Variants of an antibody Fv against a Pseudomonas LuxR-family regulatory protein

The target was a LuxR-family regulatory protein from Pseudomonas, with the sequence: MEFVTYGSLFGKLGSILAERELQCLLAIANGDTDKEVAKRDGVSPRSIKGRIESAMHKLGVFKRAALVAEAMRLGLIGFSCNMTPSPQQNHDQDSHDGVFLA

The starting Fv, numbered sequentially along each chain, was: VH: QVQLVQSGAEVKKPGASVKVSCKGSGYIFTDYFIHWVRQAPGQRLEWIGEILPKFGLTSYNQKFKGRVTLTVDISASTAYMELSSLRSEDTAVYYCARLDLYGGGGPAFDVWGQGTLVTVSS VL: DVVMTQSPLSLPVTPGEPASISCRSSQSLLLGNRMTFLNWYLQKPGQSPQLLIYGASNRASGVPDRFSGSGSGTDFTLKISRVEAEDVGVYYCMQLLRNPITFGQGTKVEIK

Computed backbone of the complex, before any changes:
């Protein structure tokens, strides 16, 4: 398995991040708190904080928002598309002709 | 514009090695995995391996059993594939390709090099 | 390894008519939140491959809307609603969920 998914996001395995770090990162980027992730994984919130800090160290960033941004920039995480398609959302030219999405 | 430009064709004898280069331009080279794929005449495409330039992290197709080495020179924005102990069945066009995450729809090879013909003959 | 099987392997077409290419994977390419790790590529004569479809159904930038992809799990289809002369070449499906990345045999589309 070369990828993992979480909510609206997916992540690439075999990178600098360990699988547990990547899973925590995906959960945080999807809006989960450390407590929510810890409860789901059956570990302490301190363990979740440690995984995120390790990921930040590995990517050379010092804040959680920077971690998410850097992981996106490096192509380590991305968005899953499970929405109704729009003609203008699949790398086509930037145009809003006639389509409004709720 | 985003481009991958590969080194020129090579003719090699069995048992030799070949090193193919792939220079990226028009984007931040260290931000994207570079994959290597080959195509023997009349055959399907075959994945060789991948490298993430920022960290030098690699994964290889087991089929090549340690004969392939992927490297990068970040200062030159160039990826390299070296294939050793060449055999006649290694005659193929070798491609580099950039892995990108398109618009939330999943990963793809959005940019390919022009290909490098490697001919292995006695 | 995930085996990718295309049919037909050769597809002669008349310009203006539809074409359909099937691809089957030996394992499901659907992961989690309905991500499907299937791409379609076109290799025109003498050229490198070019991306047509990613995520089974999303057209890459600049790809005409006569191309469409469908399917999930293990069975996938690429359709060309009206084949044009510029569409000739070999079409490959590719999975990238599991290493090694694997391609179908290719479907050669050519004008009758």

All structures and binding outcomes described here came from prediction, and none from measurement.

The first variant, VH L57S, had stronger predicted binding than the starting Fv. In CDR-H2, the leucine had rested against target S15 and I16. Serine gave up I16 but stayed against S15 and formed a hydrogen bond with it, suggesting that a small polar side chain suited this polar neighbour. Although VH L101 also lost its contact with target I77, the variant became the parent sequence.

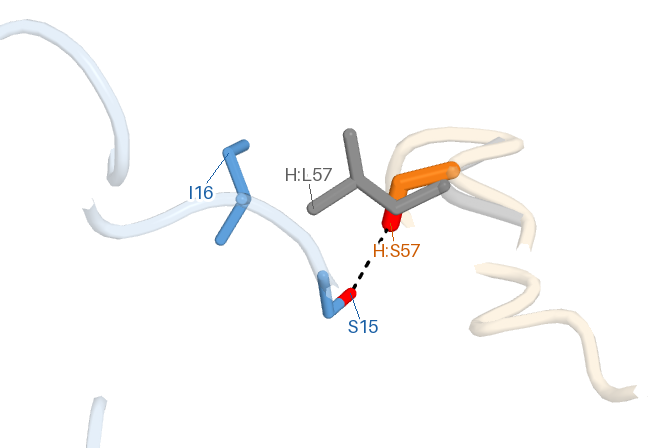
VH L57S beside target S15 and I16, with the old binder laid onto the new pose (old side chain gray, new side chain orange, target residues blue). Dashes in these pictures mark polar contacts in a single prediction; the description keeps to bonds found in a majority of the models.

VH F33L, in CDR-H1, made predicted binding much weaker. The phenylalanine had packed against target K12, S15 and L76, whereas the leucine variant could not be placed reliably on the target. A broad ring may have covered the lysine's hydrocarbon stem and the target leucine in a way that a smaller, branched side chain could not. The edit was dropped.

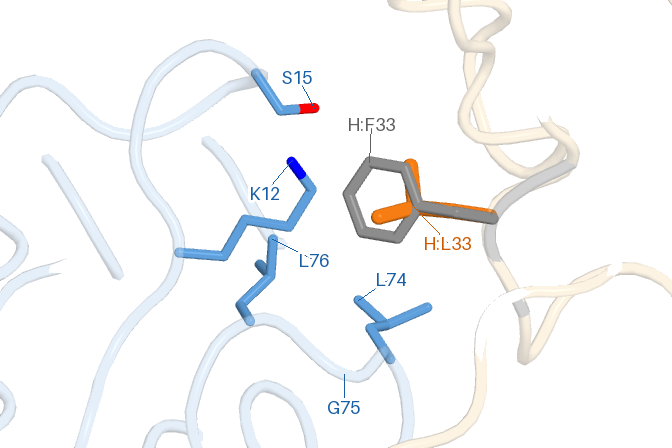
VH F33L laid onto the parent pose, with target K12, S15, L74, G75 and L76.

With VL L31F, predicted binding was much weaker than for the parent sequence. This CDR-L1 leucine had lain along the target's N-terminus, against M1, F3, V4 and T5. No dependable binding mode emerged with phenylalanine. Since both residues are hydrophobic, the larger, rigid ring was probably the wrong shape for the site, and leucine was kept.

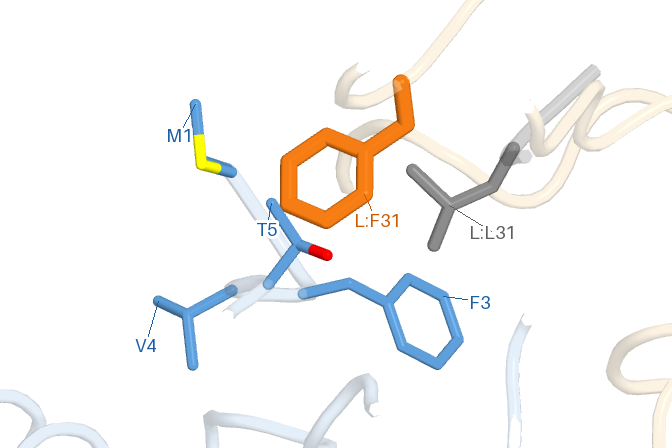
VL L31F with target M1, F3, V4 and T5.

The adjacent edit VL G32M weakened predicted binding and was not retained. Glycine and methionine each only grazed target T5, so the added side chain bought no substantial packing, while VL L97 in CDR-L3 lost its contact with target M1. Extra bulk or reduced backbone freedom in CDR-L1 may have disturbed the fit around the target's N-terminus.

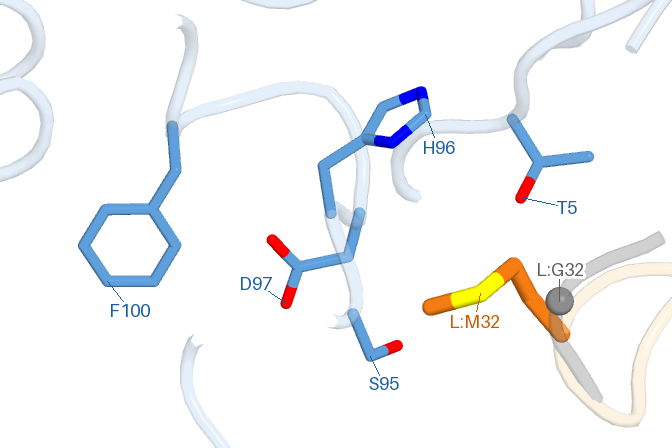
VL G32M with target T5, S95, H96, D97 and F100.

Combining VH S57T with VL M35Q left predicted binding about the same. Threonine, which also carries a hydroxyl, preserved both the packing and the hydrogen bond with target S15. In CDR-L1, methionine had contacted target F10 and S80, and glutamine retained only F10. The pair thus appeared to conserve most of the local interactions, and the parent sequence stayed as it was.

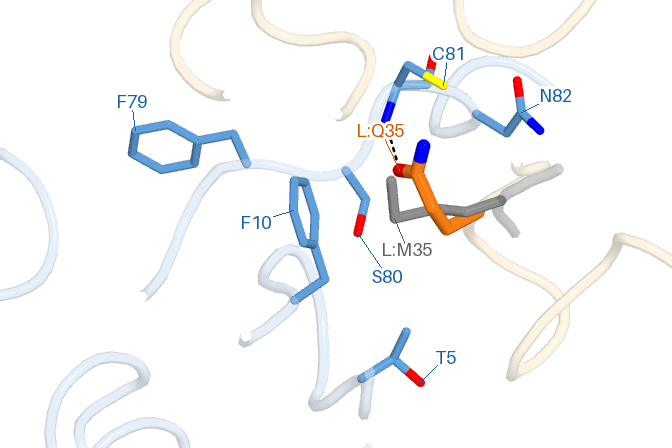
VL M35Q with target T5, F10, F79, S80, C81 and N82.

A variant carrying VH E50W and VL F37L was predicted to bind much more weakly and was set aside. In the parent sequence, VH E50 of CDR-H2 formed a salt bridge with target K12, and VL F37 of CDR-L1 lay against target F3. The variant gave no trustworthy model of the complex. Loss of the charge pair, the bulk of tryptophan and removal of the VL aromatic ring could each have contributed.

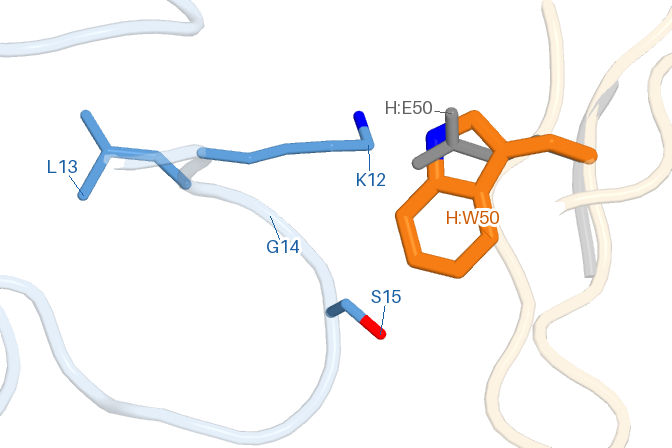
VH E50W laid onto the parent pose, with target K12, L13, G14 and S15.

VH G104L, in CDR-H3, made no appreciable difference to predicted binding. The glycine had formed a main-chain hydrogen bond with the backbone of target C81, and leucine packed against that residue instead. One interaction seemed to compensate for the other, so the position tolerated a larger side chain without benefiting from it. Glycine was retained.

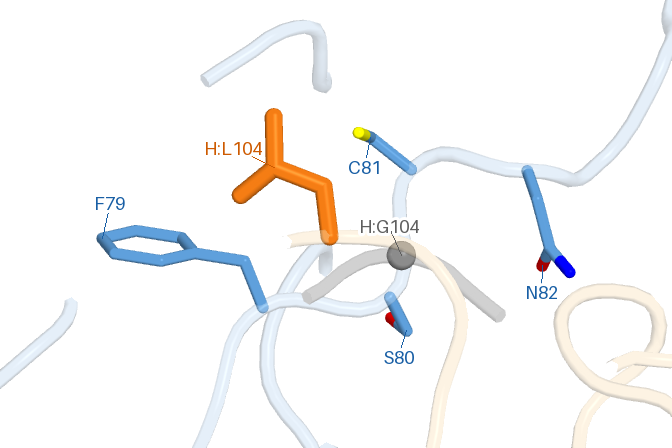
VH G104L with target F79, S80, C81 and N82.

Together, VH E50S and VH P107S gave weaker predicted binding. At VH position 50, the salt bridge to target K12 disappeared and serine found no lasting partner. In CDR-H3, proline had packed against target F3, whereas serine formed a hydrogen bond to the backbone of target R73, with the Fv now in a different pose. That bond apparently did not make up for the lost charge pair and nonpolar contact. The effects of the two edits could not be separated, and neither was kept.

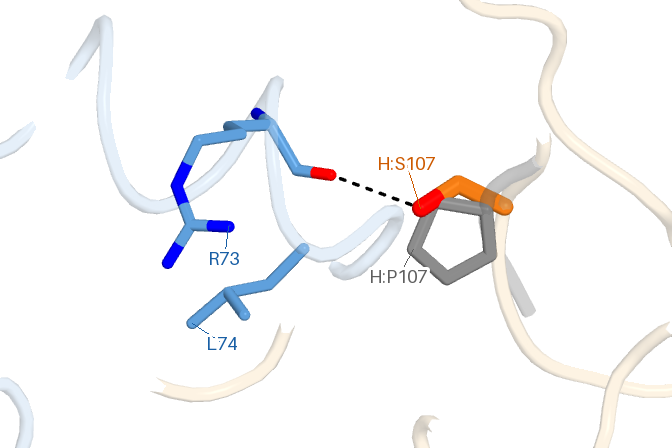
VH P107S with target R73 and L74, with the old binder laid onto the new pose.

The CDR-H2 edit VH F55L weakened predicted binding. Phenylalanine had spanned a hydrophobic patch formed by target I16, L59 and L74, and leucine reached I16 and L74 but not L59. VH E50 also came close to the like-charged target E2. Incomplete coverage of the patch, perhaps with some repulsion, was a plausible cause, and the parent sequence was unchanged.

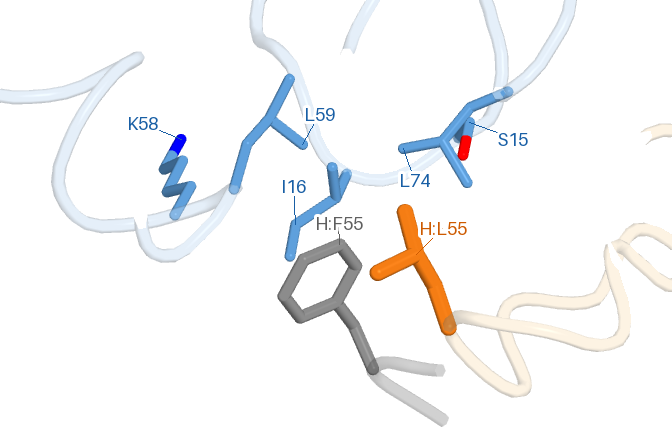
VH F55L with target S15, I16, K58, L59 and L74.

For VH F55I, at the same position, predicted binding was also weaker than for the parent sequence. Isoleucine held on to target I16 but lost both L59 and L74, and VL R98 no longer packed against target M1. Taken with the leucine variant, this suggested that hydrophobicity alone was insufficient and that the reach of the ring mattered. Phenylalanine stayed.

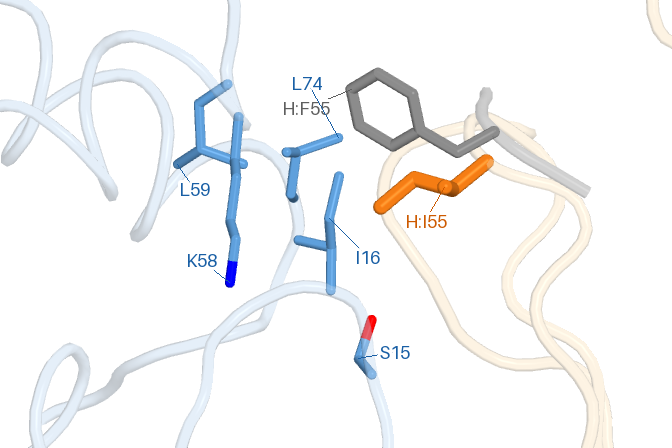
VH F55I with target S15, I16, K58, L59 and L74.

The VH F33W variant was predicted to bind about as well as the parent sequence. Tryptophan kept the contacts with target K12 and S15 and exchanged L76 for G14, while VL L97 lost its packing against target F3. In contrast to leucine, a second aromatic residue was tolerated here, consistent with a preference for a flat ring beside the target lysine. It offered no advantage and was not carried forward.

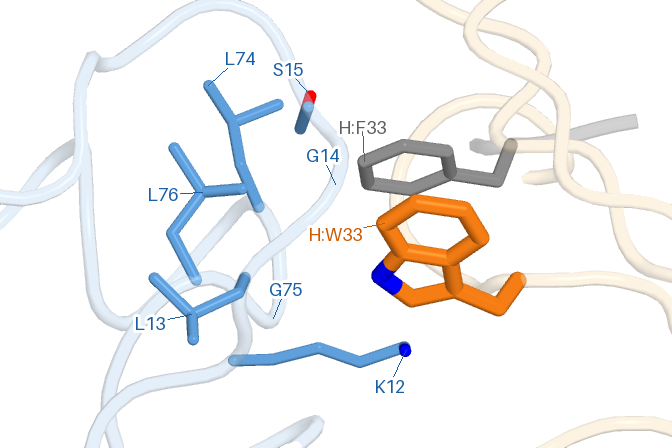
VH F33W with target K12, L13, G14, S15, L74, G75 and L76.

When VH F55A was paired with VL M35Q, predicted binding became much weaker, and both edits were discarded. The original side chains had contacted target I16, L59 and L74 and target F10 and S80, respectively, but the variant's placement was too uncertain to assign new contacts. VL M35Q had been tolerated alongside VH S57T, so removal of the VH F55 ring was the likelier cause, although neither edit was examined alone.

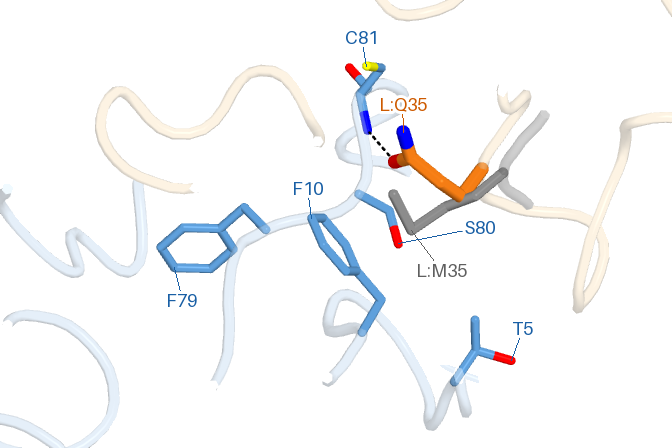
VL M35Q with target T5, F10, F79, S80 and C81.

VH F55M with VH G104F led to weaker predicted binding. These edits replaced the ring on the target's I16, L59 and L74 patch and the glycine that bonded to the backbone of target C81, and no convincing pose was obtained. The result agreed with the other replacements of VH F55, but a cost from the bulky residue in CDR-H3 could not be excluded. The parent sequence was retained.

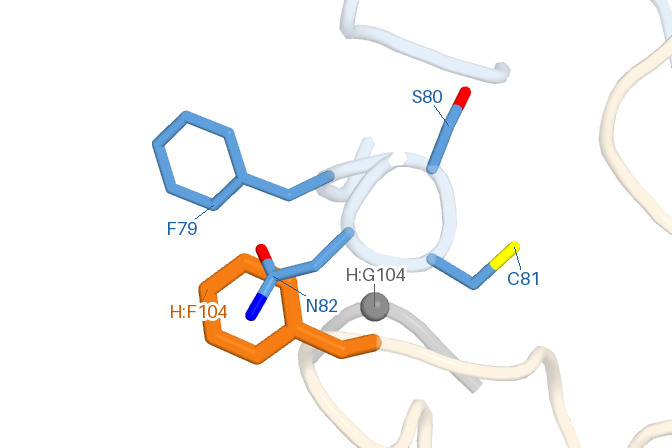
VH G104F laid onto the parent pose, with target F79, S80, C81 and N82.

VH P107V, in CDR-H3, made predicted binding much stronger. In the parent sequence, proline packed against target F3 alone, whereas valine engaged both F3 and F10. Its branched nonpolar side chain probably fitted these two rings more fully, and release of proline's backbone constraint may have helped the loop settle. This variant became the parent sequence, now carrying VH L57S and P107V.

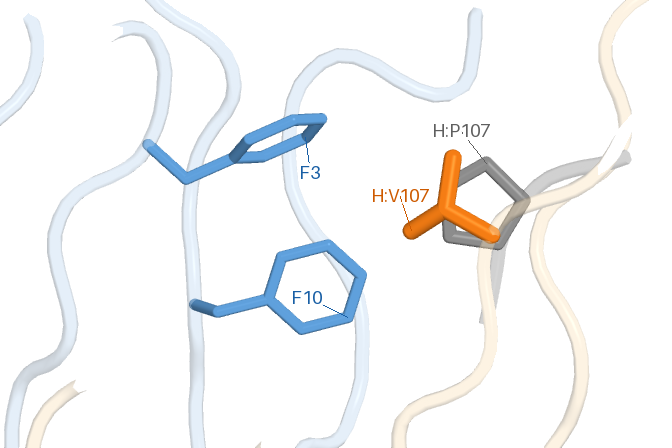
VH P107V with target F3 and F10.

Introducing VH D100V and VH L101F together strengthened predicted binding. Neither aspartate nor valine at VH position 100 made a persistent contact with the target. At the next CDR-H3 position, leucine had touched target F10 and G75, and phenylalanine, in a shifted pose, extended this to F3, L76, I77 and G78. Wider packing over this largely nonpolar surface offered the most visible explanation, but removal of the aspartate's charge could also have altered the loop, so the gain belonged to the pair. Both edits entered the parent sequence.

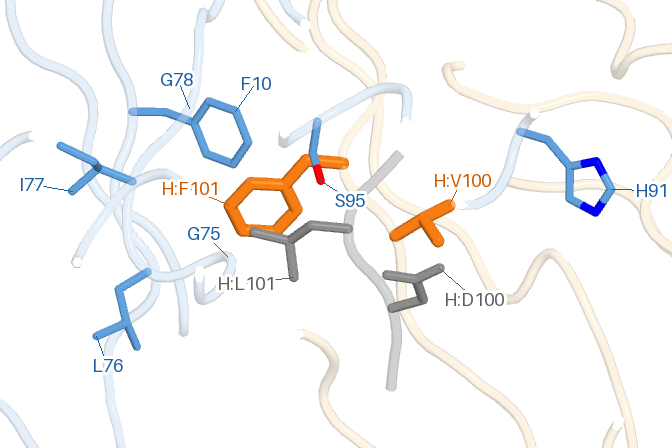
VH L101F and VH D100V with target F10, G75, L76, I77, G78, H91 and S95.

After VH Y102Q, predicted binding was essentially unchanged. The CDR-H3 tyrosine had only brushed target F79 and D94, and glutamine made no consistent contact. The pose shifted and VH F101 lost its packing against target F3, without an evident penalty. The tyrosine therefore appeared to contribute little directly, and the edit was not adopted.

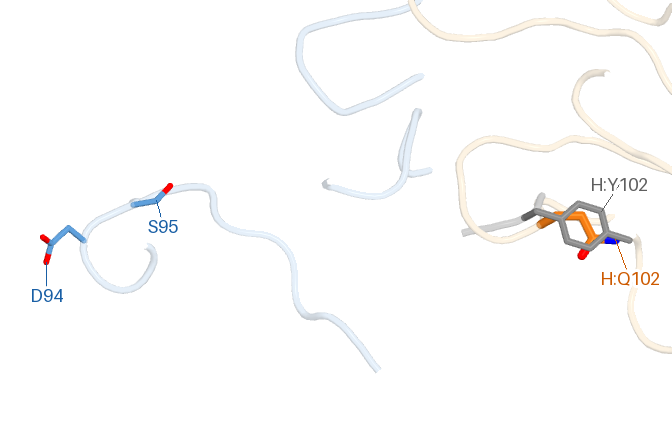
VH Y102Q with target D94 and S95.

The combination of VH F33S and VH G104D had weaker predicted binding and was not kept. Serine retained none of the phenylalanine's packing against target K12, S15 and L76. Aspartate lay against target N82, where glycine had by now only skimmed target F79 to N82. As the pose shifted, VL R34 gained a hydrogen bond to target S80, but VH S57 lost its bond to target S15 and VH L99 lost contact with target K12. This fitted a role for the VH F33 ring in supporting nearby contacts, though the aspartate may have shared responsibility.

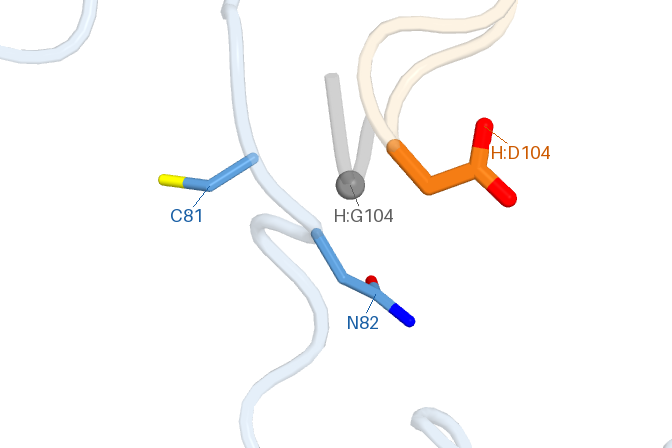
VH G104D with target C81 and N82.

The best design overall carried VH L57S, D100V, L101F and P107V, with VL unchanged. Its predicted binding was much stronger than that of the starting Fv, and its interface was modelled with confidence. Its sequence was: VH: QVQLVQSGAEVKKPGASVKVSCKGSGYIFTDYFIHWVRQAPGQRLEWIGEILPKFGSTSYNQKFKGRVTLTVDISASTAYMELSSLRSEDTAVYYCARLVFYGGGGVAFDVWGQGTLVTVSS VL: DVVMTQSPLSLPVTPGEPASISCRSSQSLLLGNRMTFLNWYLQKPGQSPQLLIYGASNRASGVPDRFSGSGSGTDFTLKISRVEAEDVGVYYCMQLLRNPITFGQGTKVEIK

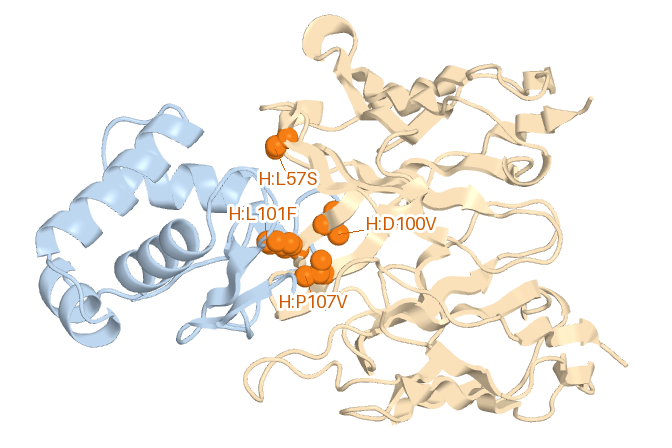
The whole final complex, with the target in pale blue, the Fv in pale orange and the side chains that differ from the start as orange spheres.

Taken together, the predictions favored close-fitting nonpolar side chains on the target's hydrophobic surfaces. Valine at VH 107 suited target F3 and F10, and phenylalanine at VH 101, introduced with valine at VH 100, covered the same rings and target G75 to G78. Phenylalanine was preferred at VH 55 against target I16, L59 and L74, an aromatic ring at VH 33 beside target K12, and leucine at VL 31 along the target's N-terminus. Beside target S15, a small hydroxyl-bearing residue was favored at VH 57. The final model also kept salt bridges from VH D31, E50 and K54 to target R73, K12 and E70, respectively, along with VL F37 against target F3 and hydrogen bonds from VL N99 and the VL L97 backbone to target E2, although none of these positions was edited alone.

The predictions disfavored non-aromatic replacements at VH 33 and VH 55, added bulk at VL 31 and VL 32, and both paired variants that removed VH E50. VH Y102Q and VH G104L were tolerated but brought no predicted gain. Added hydrophobicity thus appeared useful mainly where the side chain's shape let it reach more of the target's nonpolar surface.